Scientist: Which surface of the target, a YceD family protein from Elioraea, does this minibinder cover?

Target: MSVPKPELSRPIVVAALKPAGETRHVTATPAEAAALAQRLGLEAVRDFDAEVTLKPRAKGQVVLRGRLRATLGRLCVVTLEPLDEVIDERIAAVFVPAERAAPGVELSVAPEGEDDEPYEGPGFDLGEYLAQTLAVALDPWPRAPGASLPPVVDG

Starting binder: DEEIIEVSSNSLIDFVFIVRRILRKKGIDERAIKKILKILVRAYTYFRYSGEEGEYEVRVNFGGRRFIIRIYYYRFSDDFEIYVSIEPID

In silico complex, binder last:
Amino acid sequence: MSVPKPELSRPIVVAALKPAGETRHVTATPAEAAALAQRLGLEAVRDFDAEVTLKPRAKGQVVLRGRLRATLGRLCVVTLEPLDEVIDERIAAVFVPAERAAPGVELSVAPEGEDDEPYEGPGFDLGEYLAQTLAVALDPWPRAPGASLPPVVDG
Amino acid sequence: DEEIIEVSSNSLIDFVFIVRRILRKKGIDERAIKKILKILVRAYTYFRYSGEEGEYEVRVNFGGRRFIIRIYYYRFSDDFEIYVSIEPID
């Protein structure tokens, strides 16, 4: 069974990238933004904007550097009132060819800079990468200005 | 030190929040947590939308600390169960 198409899809064919690198500017259409909001459990996704450079390297690797911005409509966990969370993140990754079912391959997570992003086949989907990066950037405790912090729970 | 994560919703945000909480309890710093979450969200997305069940193992090196992350994904009806273990290695 094939993987479903991403809500925000921007396929990259690695062999088609210029050796000197390429710049991509990704914005979401209203339909794409609505689908992302549903996938992420958000009230809205607004002003989704990413600008990245993709530079191919030996052995099918692609270096990504750039910036991801979005305004996310959420509900305050304290007051239940609407609030916006602004995401403004520098992003960096190295896309590395890999087989999905190849256990034992070590993925390097550098303390700074670039993360390894495995991909199968001729390339990867830049839009899906950005959506997953946004999901990880979400604040679990969104709150209106002046709202109390949630208590810290010891395990 | 294995922890079992059971998620009863189709919400990616719930998965992210539960896993983040577990990683914090293990004393992993926020920057490393964000990177580990990226790996786990990729696996979650694949299993959730492919209809497959299975396990996934990845070895992660961050800041010179090395870990084995194992994900076991089981689905049924309109729910699913995920087991995640994170174990250090030399």
């Amino acid at each position: 069974m094939s993987v479903p198409k991403p809500e925000l899809s921007r396929p990259i064919v690695v062999a088609a990238l210029k050796p000197a690198g390429e710049t991509r500017h990704v914005t979401a259409t209203p339909a794409e933004a609505a689908a992302l909001a549903q996938r992420l459990g958000l009230e809205a996704v607004r002003d989704f904007d990413a600008e990245v450079t993709l530079k191919p390297r030996a052995k099918g690797q692609v270096v990504l550097r750039g910036r991801l911005r979005a305004t996310l409509g959420r509900l305050c966990v304290v007051t239940l009132e609407p609030l916006d969370e602004v995401i403004d993140e520098r992003i960096a990754a190295v896309f590395v060819p890999a087989e999905r079912a190849a256990p034992g391959v070590e993925l390097s997570v550098a303390p700074e800079g670039e993360d390894d992003e495995p991909y199968e086949g001729p390339g990867f989907d830049l839009g899906e990468y950005l959506a997953q990066t946004l999901a990880v950037a979400l604040d679990p405790w969104p709150r209106a200005p002046g709202a109390s912090l949630p208590p810290v729970v010891d395990g | 030190d294995e922890e079992i994560i059971e998620v009863s919703s189709n919400s990616l945000i719930d998965f992210v929040f539960i896993v983040r909480r577990i990683l914090r309890k293990k004393g992993i710093d926020e920057r490393a947590i964000k990177k580990i979450l990226k790996i786990l969200v990729r696996a979650y997305t694949y299993f959730r939308y492919s209809g497959e069940e299975g396990e996934y193992e990845v070895r992660v090196n961050f800041g010179g600390r090395r870990f084995i992350i194992r994900i076991y994904y089981y689905r049924f009806s309109d729910d699913f169960e995920i087991y995640v273990s994170i174990e250090p290695i030399d």

Colleague: Its helices cover a partly hydrophobic helical patch bordered by acidic residues, and one strand pairs with the target's backbone. All structures and outcomes here are model predictions, not experimental results.

Scientist: What does valine in place of the binder's Lys38 do?

Colleague: Lys38 forms a salt bridge with target Glu117 and touches Thr133 and Val136. Against the starting design, our reference, the predicted effect is negative. No reliable pose emerges, so the lost charge is only a plausible cause.

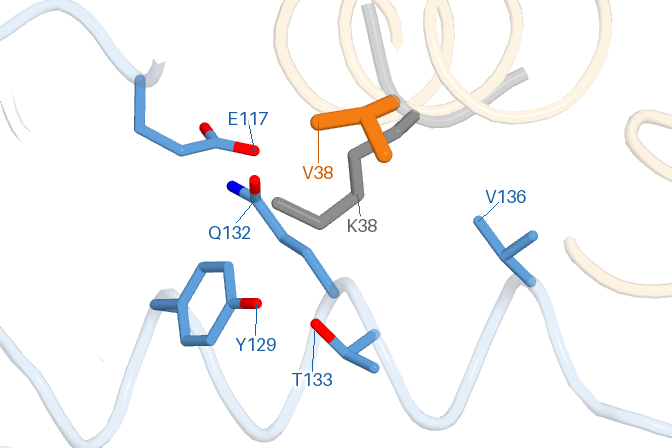
Valine (orange) in place of binder Lys38 (gray), with target residues including Glu117 and Thr133 (blue). These views use one predicted model apiece and draw its polar contacts as dashes; the text counts only contacts that most of the models share.

Scientist: And proline in place of Arg42?

Colleague: Arg42 also pairs with target Glu117 and rests against Pro118. The mutation is predicted to impair binding. Proline meets target Gln132 and the binder shifts, probably reflecting a lost salt bridge and a strained helix.

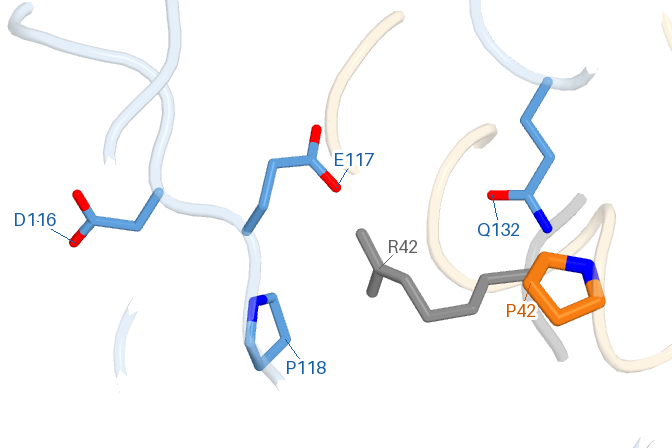
Proline in place of Arg42, with target Glu117, Pro118 and Gln132.

Scientist: What about alanine in place of Arg42, with asparagine in place of Val58?

Colleague: Arg42 has that salt bridge, while Val58 grazes target Leu107. This variant is expected to be a weaker binder. Asn58 settles against Leu107, but alanine only brushes target Gln132, again suggesting the charge matters.

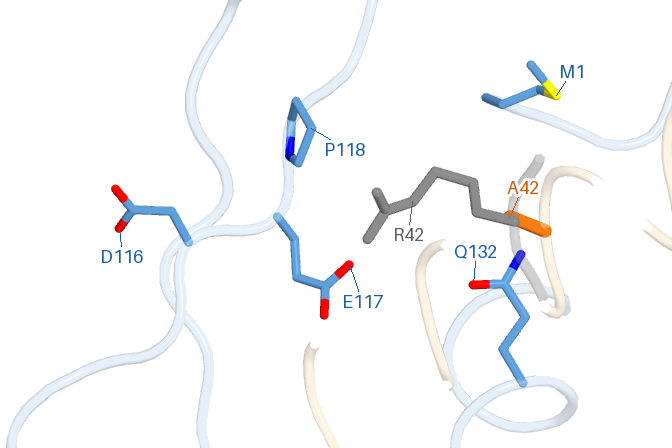
Alanine in place of Arg42, with target Glu117 and Gln132.

Scientist: Aspartate in place of Ser50, and leucine in place of Arg66?

Colleague: Neither original residue consistently touches the target. Predicted binding is essentially unchanged. Their replacements make no lasting contact either, which may be why.

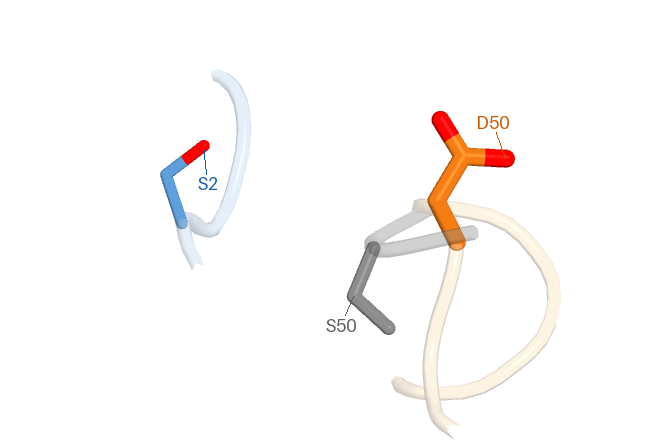
Aspartate in place of Ser50, with target Ser2.

Scientist: How does phenylalanine fare in place of Leu37?

Colleague: Leu37, in the second helix, lies against target Val136. The predicted effect is negative. Phenylalanine keeps that contact and others appear elsewhere, so the contacts leave this unexplained.

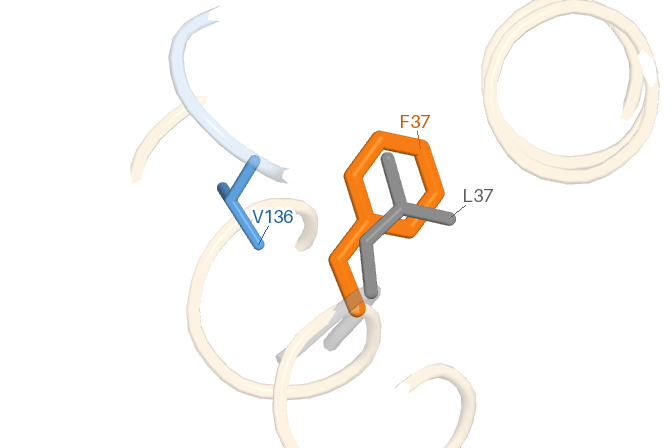
Phenylalanine in place of Leu37, with target Val136.

Scientist: And arginine in place of Lys38?

Colleague: The lysine reaches target Glu117, Thr133 and Val136. Arginine is predicted to improve binding, and this variant becomes the reference. It keeps the salt bridge, hydrogen-bonds to Thr133 and touches target Tyr129, probably because its broad charged tip can serve several partners. Binder Arg24 also gains a salt bridge to target Asp139.

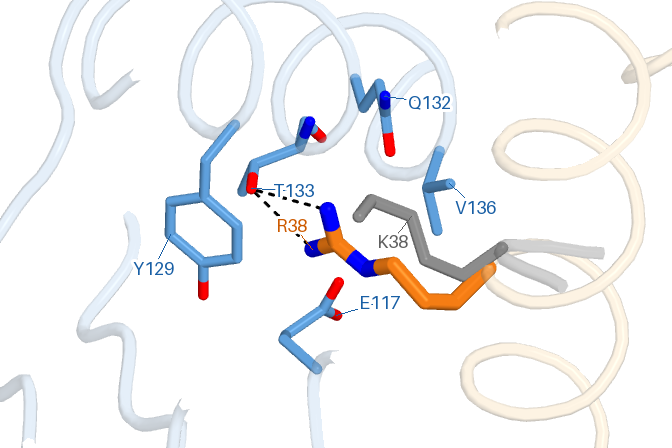
Arginine in place of Lys38, with target Glu117, Tyr129 and Thr133.

Scientist: Leucine in place of Phe17, with isoleucine in place of Val41?

Colleague: Phe17, in the first helix, covers target Arg74, Leu138, Asp139 and Pro140; Val41 meets target Gln132 and Val136. A weaker binder is expected. Leu17 retains only Pro140, and Ile41 only Gln132. Either poorer fit could be responsible.

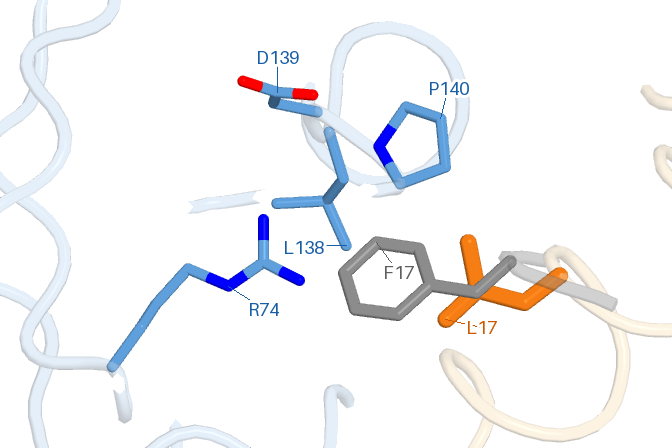
Leucine in place of Phe17, with target Arg74, Leu138, Asp139 and Pro140.

Scientist: What about valine in place of Ile13, histidine in place of Phe17 and asparagine in place of Arg59?

Colleague: Ile13 touches target Leu40 and Leu138, Phe17 covers its patch, and Arg59 lies against target Glu106 while pairing backbones with Leu107. Together the mutations are predicted to impair binding. Asn59 keeps those contacts and adds a hydrogen bond to target Gly104, but Val13 loses Leu40 and His17 holds only Pro140. Reduced packing at position 17 may contribute.

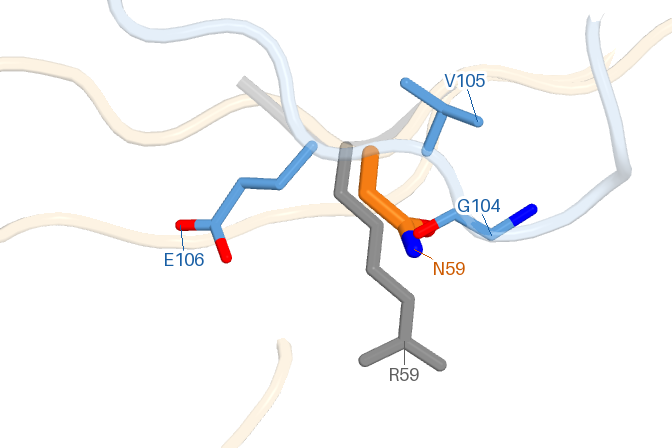
Asparagine in place of Arg59, with target Gly104, Val105 and Glu106.

Scientist: Leucine in place of Arg38, lysine in place of Tyr49 and asparagine in place of Phe62?

Colleague: Arg38 bridges to target Glu117, Tyr49 engages target Pro4, Pro6, Glu7 and Arg39, and Phe62 rests on target Val109. The predicted effect is strongly negative. Leu38 touches target Gln132 and Val136, Lys49 keeps Pro4 and pairs with Glu7, and Asn62 scarcely reaches Val109. The lost Glu117 bridge and reduced aromatic packing probably add up.

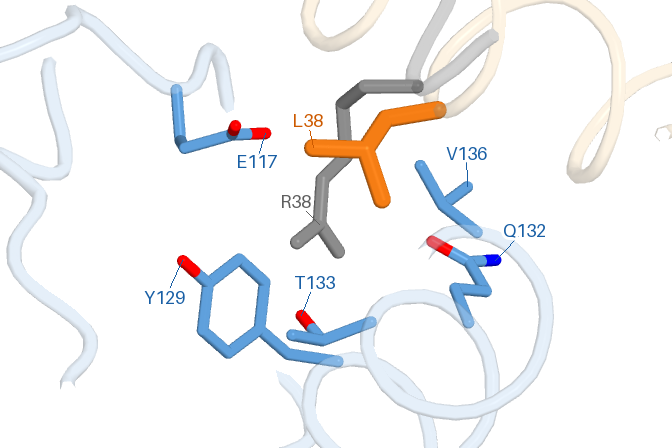
Leucine in place of Arg38, with target Glu117, Gln132 and Val136.

Scientist: And asparagine in place of Ser11, with tyrosine in place of Arg31?

Colleague: Ser11, in a loop, grazes target Leu40; Arg31 contacts target Pro111 and Glu112. This is expected to be a weaker binder. Asn11 skims target Leu40 and Gly41, while Tyr31 keeps only Pro111. Removing a positive charge beside an acidic loop may be the cost.

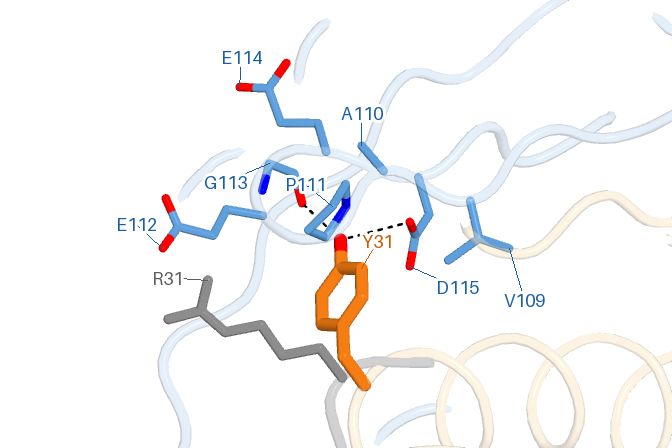
Tyrosine in place of Arg31, with target Pro111 and Glu112.

Scientist: Glutamine in place of Phe17, glutamate in place of Asp29 and methionine in place of Arg42?

Colleague: Phe17 covers the patch around target Pro140, Asp29 has no stable partner, and Arg42 pairs with target Glu117. The combination is predicted to impair binding severely. Gln17 hydrogen-bonds to Pro140 but loses the remaining patch, Glu29 stays unengaged, and Met42 just reaches target Gln132. Losing both ring and charge is the likely reason.

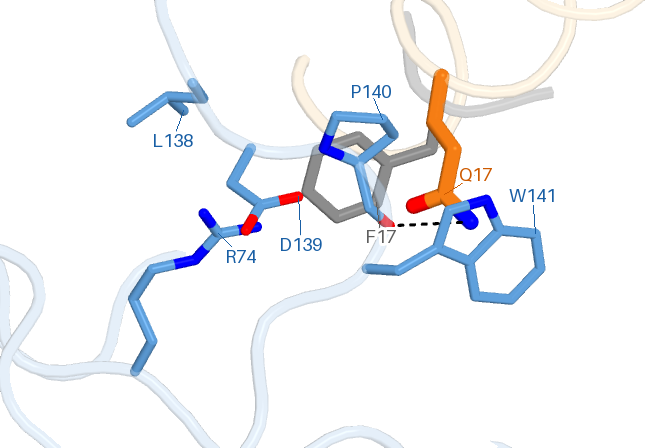
Glutamine in place of Phe17, with target Arg74, Leu138 and Pro140.

Scientist: What about asparagine in place of Ser11 alone?

Colleague: Serine makes glancing contact with target Leu40. The predicted effect is neutral. Asparagine again only skims Leu40 and Gly41, which points to Tyr31 as the trouble in the earlier pair.

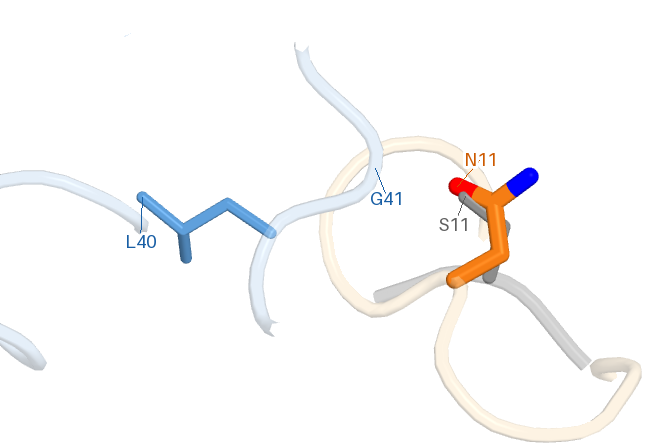
Asparagine in place of Ser11, with target Leu40 and Gly41.

Scientist: Glutamine in place of Tyr44, with isoleucine in place of Asn61?

Colleague: Tyr44 has no regular target partner; Asn61 touches target Glu106 and pairs backbones with Leu107 and Val109. This variant is expected to be a stronger binder and becomes the reference. Both positions' contacts are unchanged, and binder Arg24 loses its salt bridge, so contacts don't explain the gain. Isoleucine's preference for strands might help.

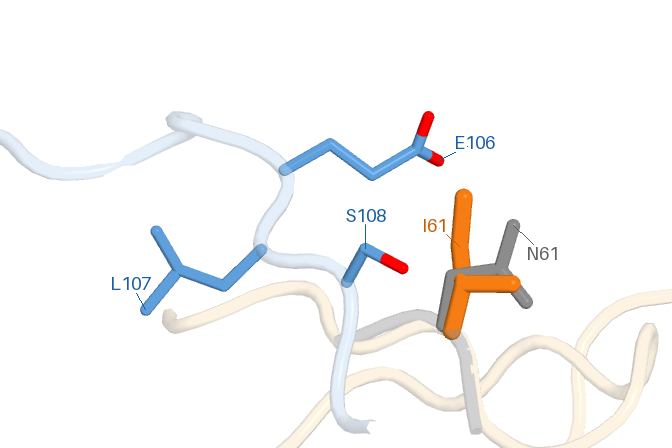
Isoleucine in place of Asn61, with target Glu106, Leu107 and Ser108.

Scientist: And phenylalanine in place of Arg20, with glutamine in place of Phe80?

Colleague: Arg20 hydrogen-bonds to the target backbone at Val136 and Leu138 and touches Pro140; Phe80 makes no persistent contact. The predicted effect is negative. Gln80 remains unengaged, and Phe20 keeps Pro140 but cannot donate those hydrogen bonds, probably the main loss.

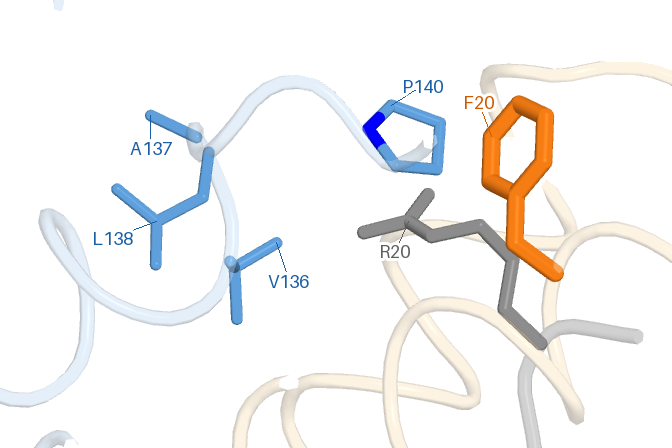
Phenylalanine in place of Arg20, with target Val136, Leu138 and Pro140.

Scientist: Isoleucine in place of Glu3, asparagine in place of Ser11 and glycine in place of Ile13?

Colleague: In this reference, Glu3 and Ser11 lack consistent contacts, while Ile13 touches target Arg74 and Leu138. The mutations are predicted to improve binding and are carried forward. Ile3 stays unengaged, Asn11 nestles against target Leu40 and Gly41, and Gly13 forms a backbone hydrogen bond with Leu40. Glycine may allow a closer approach, though its contribution isn't isolated.

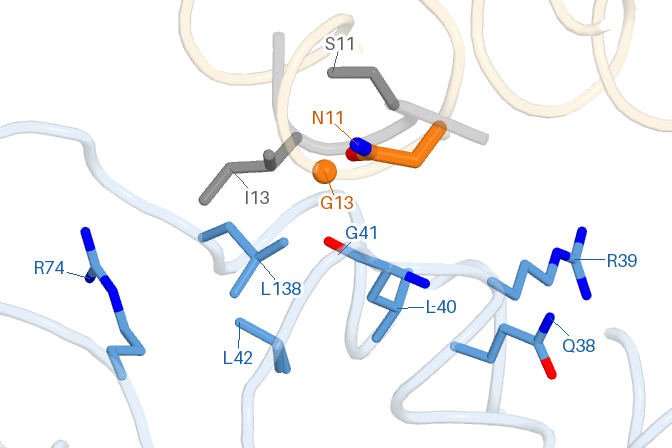
Glycine in place of Ile13 and asparagine in place of Ser11, with target Arg39, Leu40 and Gly41.

Scientist: Which design is best overall?

Colleague: That one, carrying Ile3, Asn11, Gly13, Arg38, Gln44 and Ile61. It is expected to be a far stronger binder than the start.

Its sequence: DEIIIEVSSNNLGDFVFIVRRILRKKGIDERAIKKILRILVRAQTYFRYSGEEGEYEVRVIFGGRRFIIRIYYYRFSDDFEIYVSIEPID

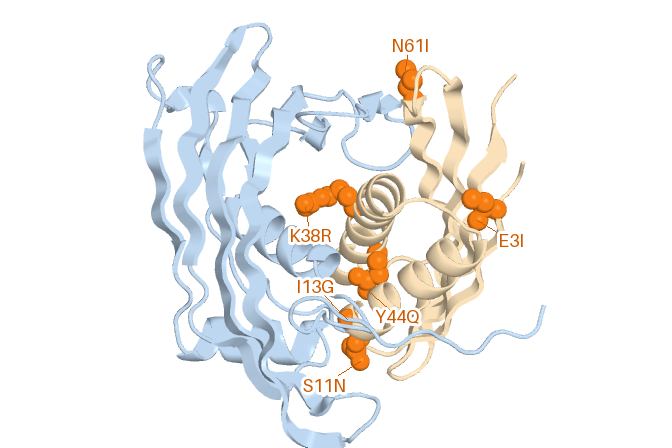
The final complex, with target pale blue, binder pale orange and changed side chains as orange spheres.

Scientist: So what does this target want from a binder?

Colleague: The predictions favor arginines at binder positions 38 and 42 facing target Glu117, and another at 20 for the target's backbone. They favor phenylalanine at 17 beside target Pro140, leucine at 37 against target Val136, and an intact strand pairing with target Leu107 and Val109. With less certainty, since these changed in groups, they support Asn11 with Gly13, Gln44 with Ile61, and keeping Arg31, Val41, Tyr49 and Phe62. They argue against removing the charge at 38 or 42, putting proline at 42, enlarging Leu37 to phenylalanine, or trading Phe17 for something smaller or polar.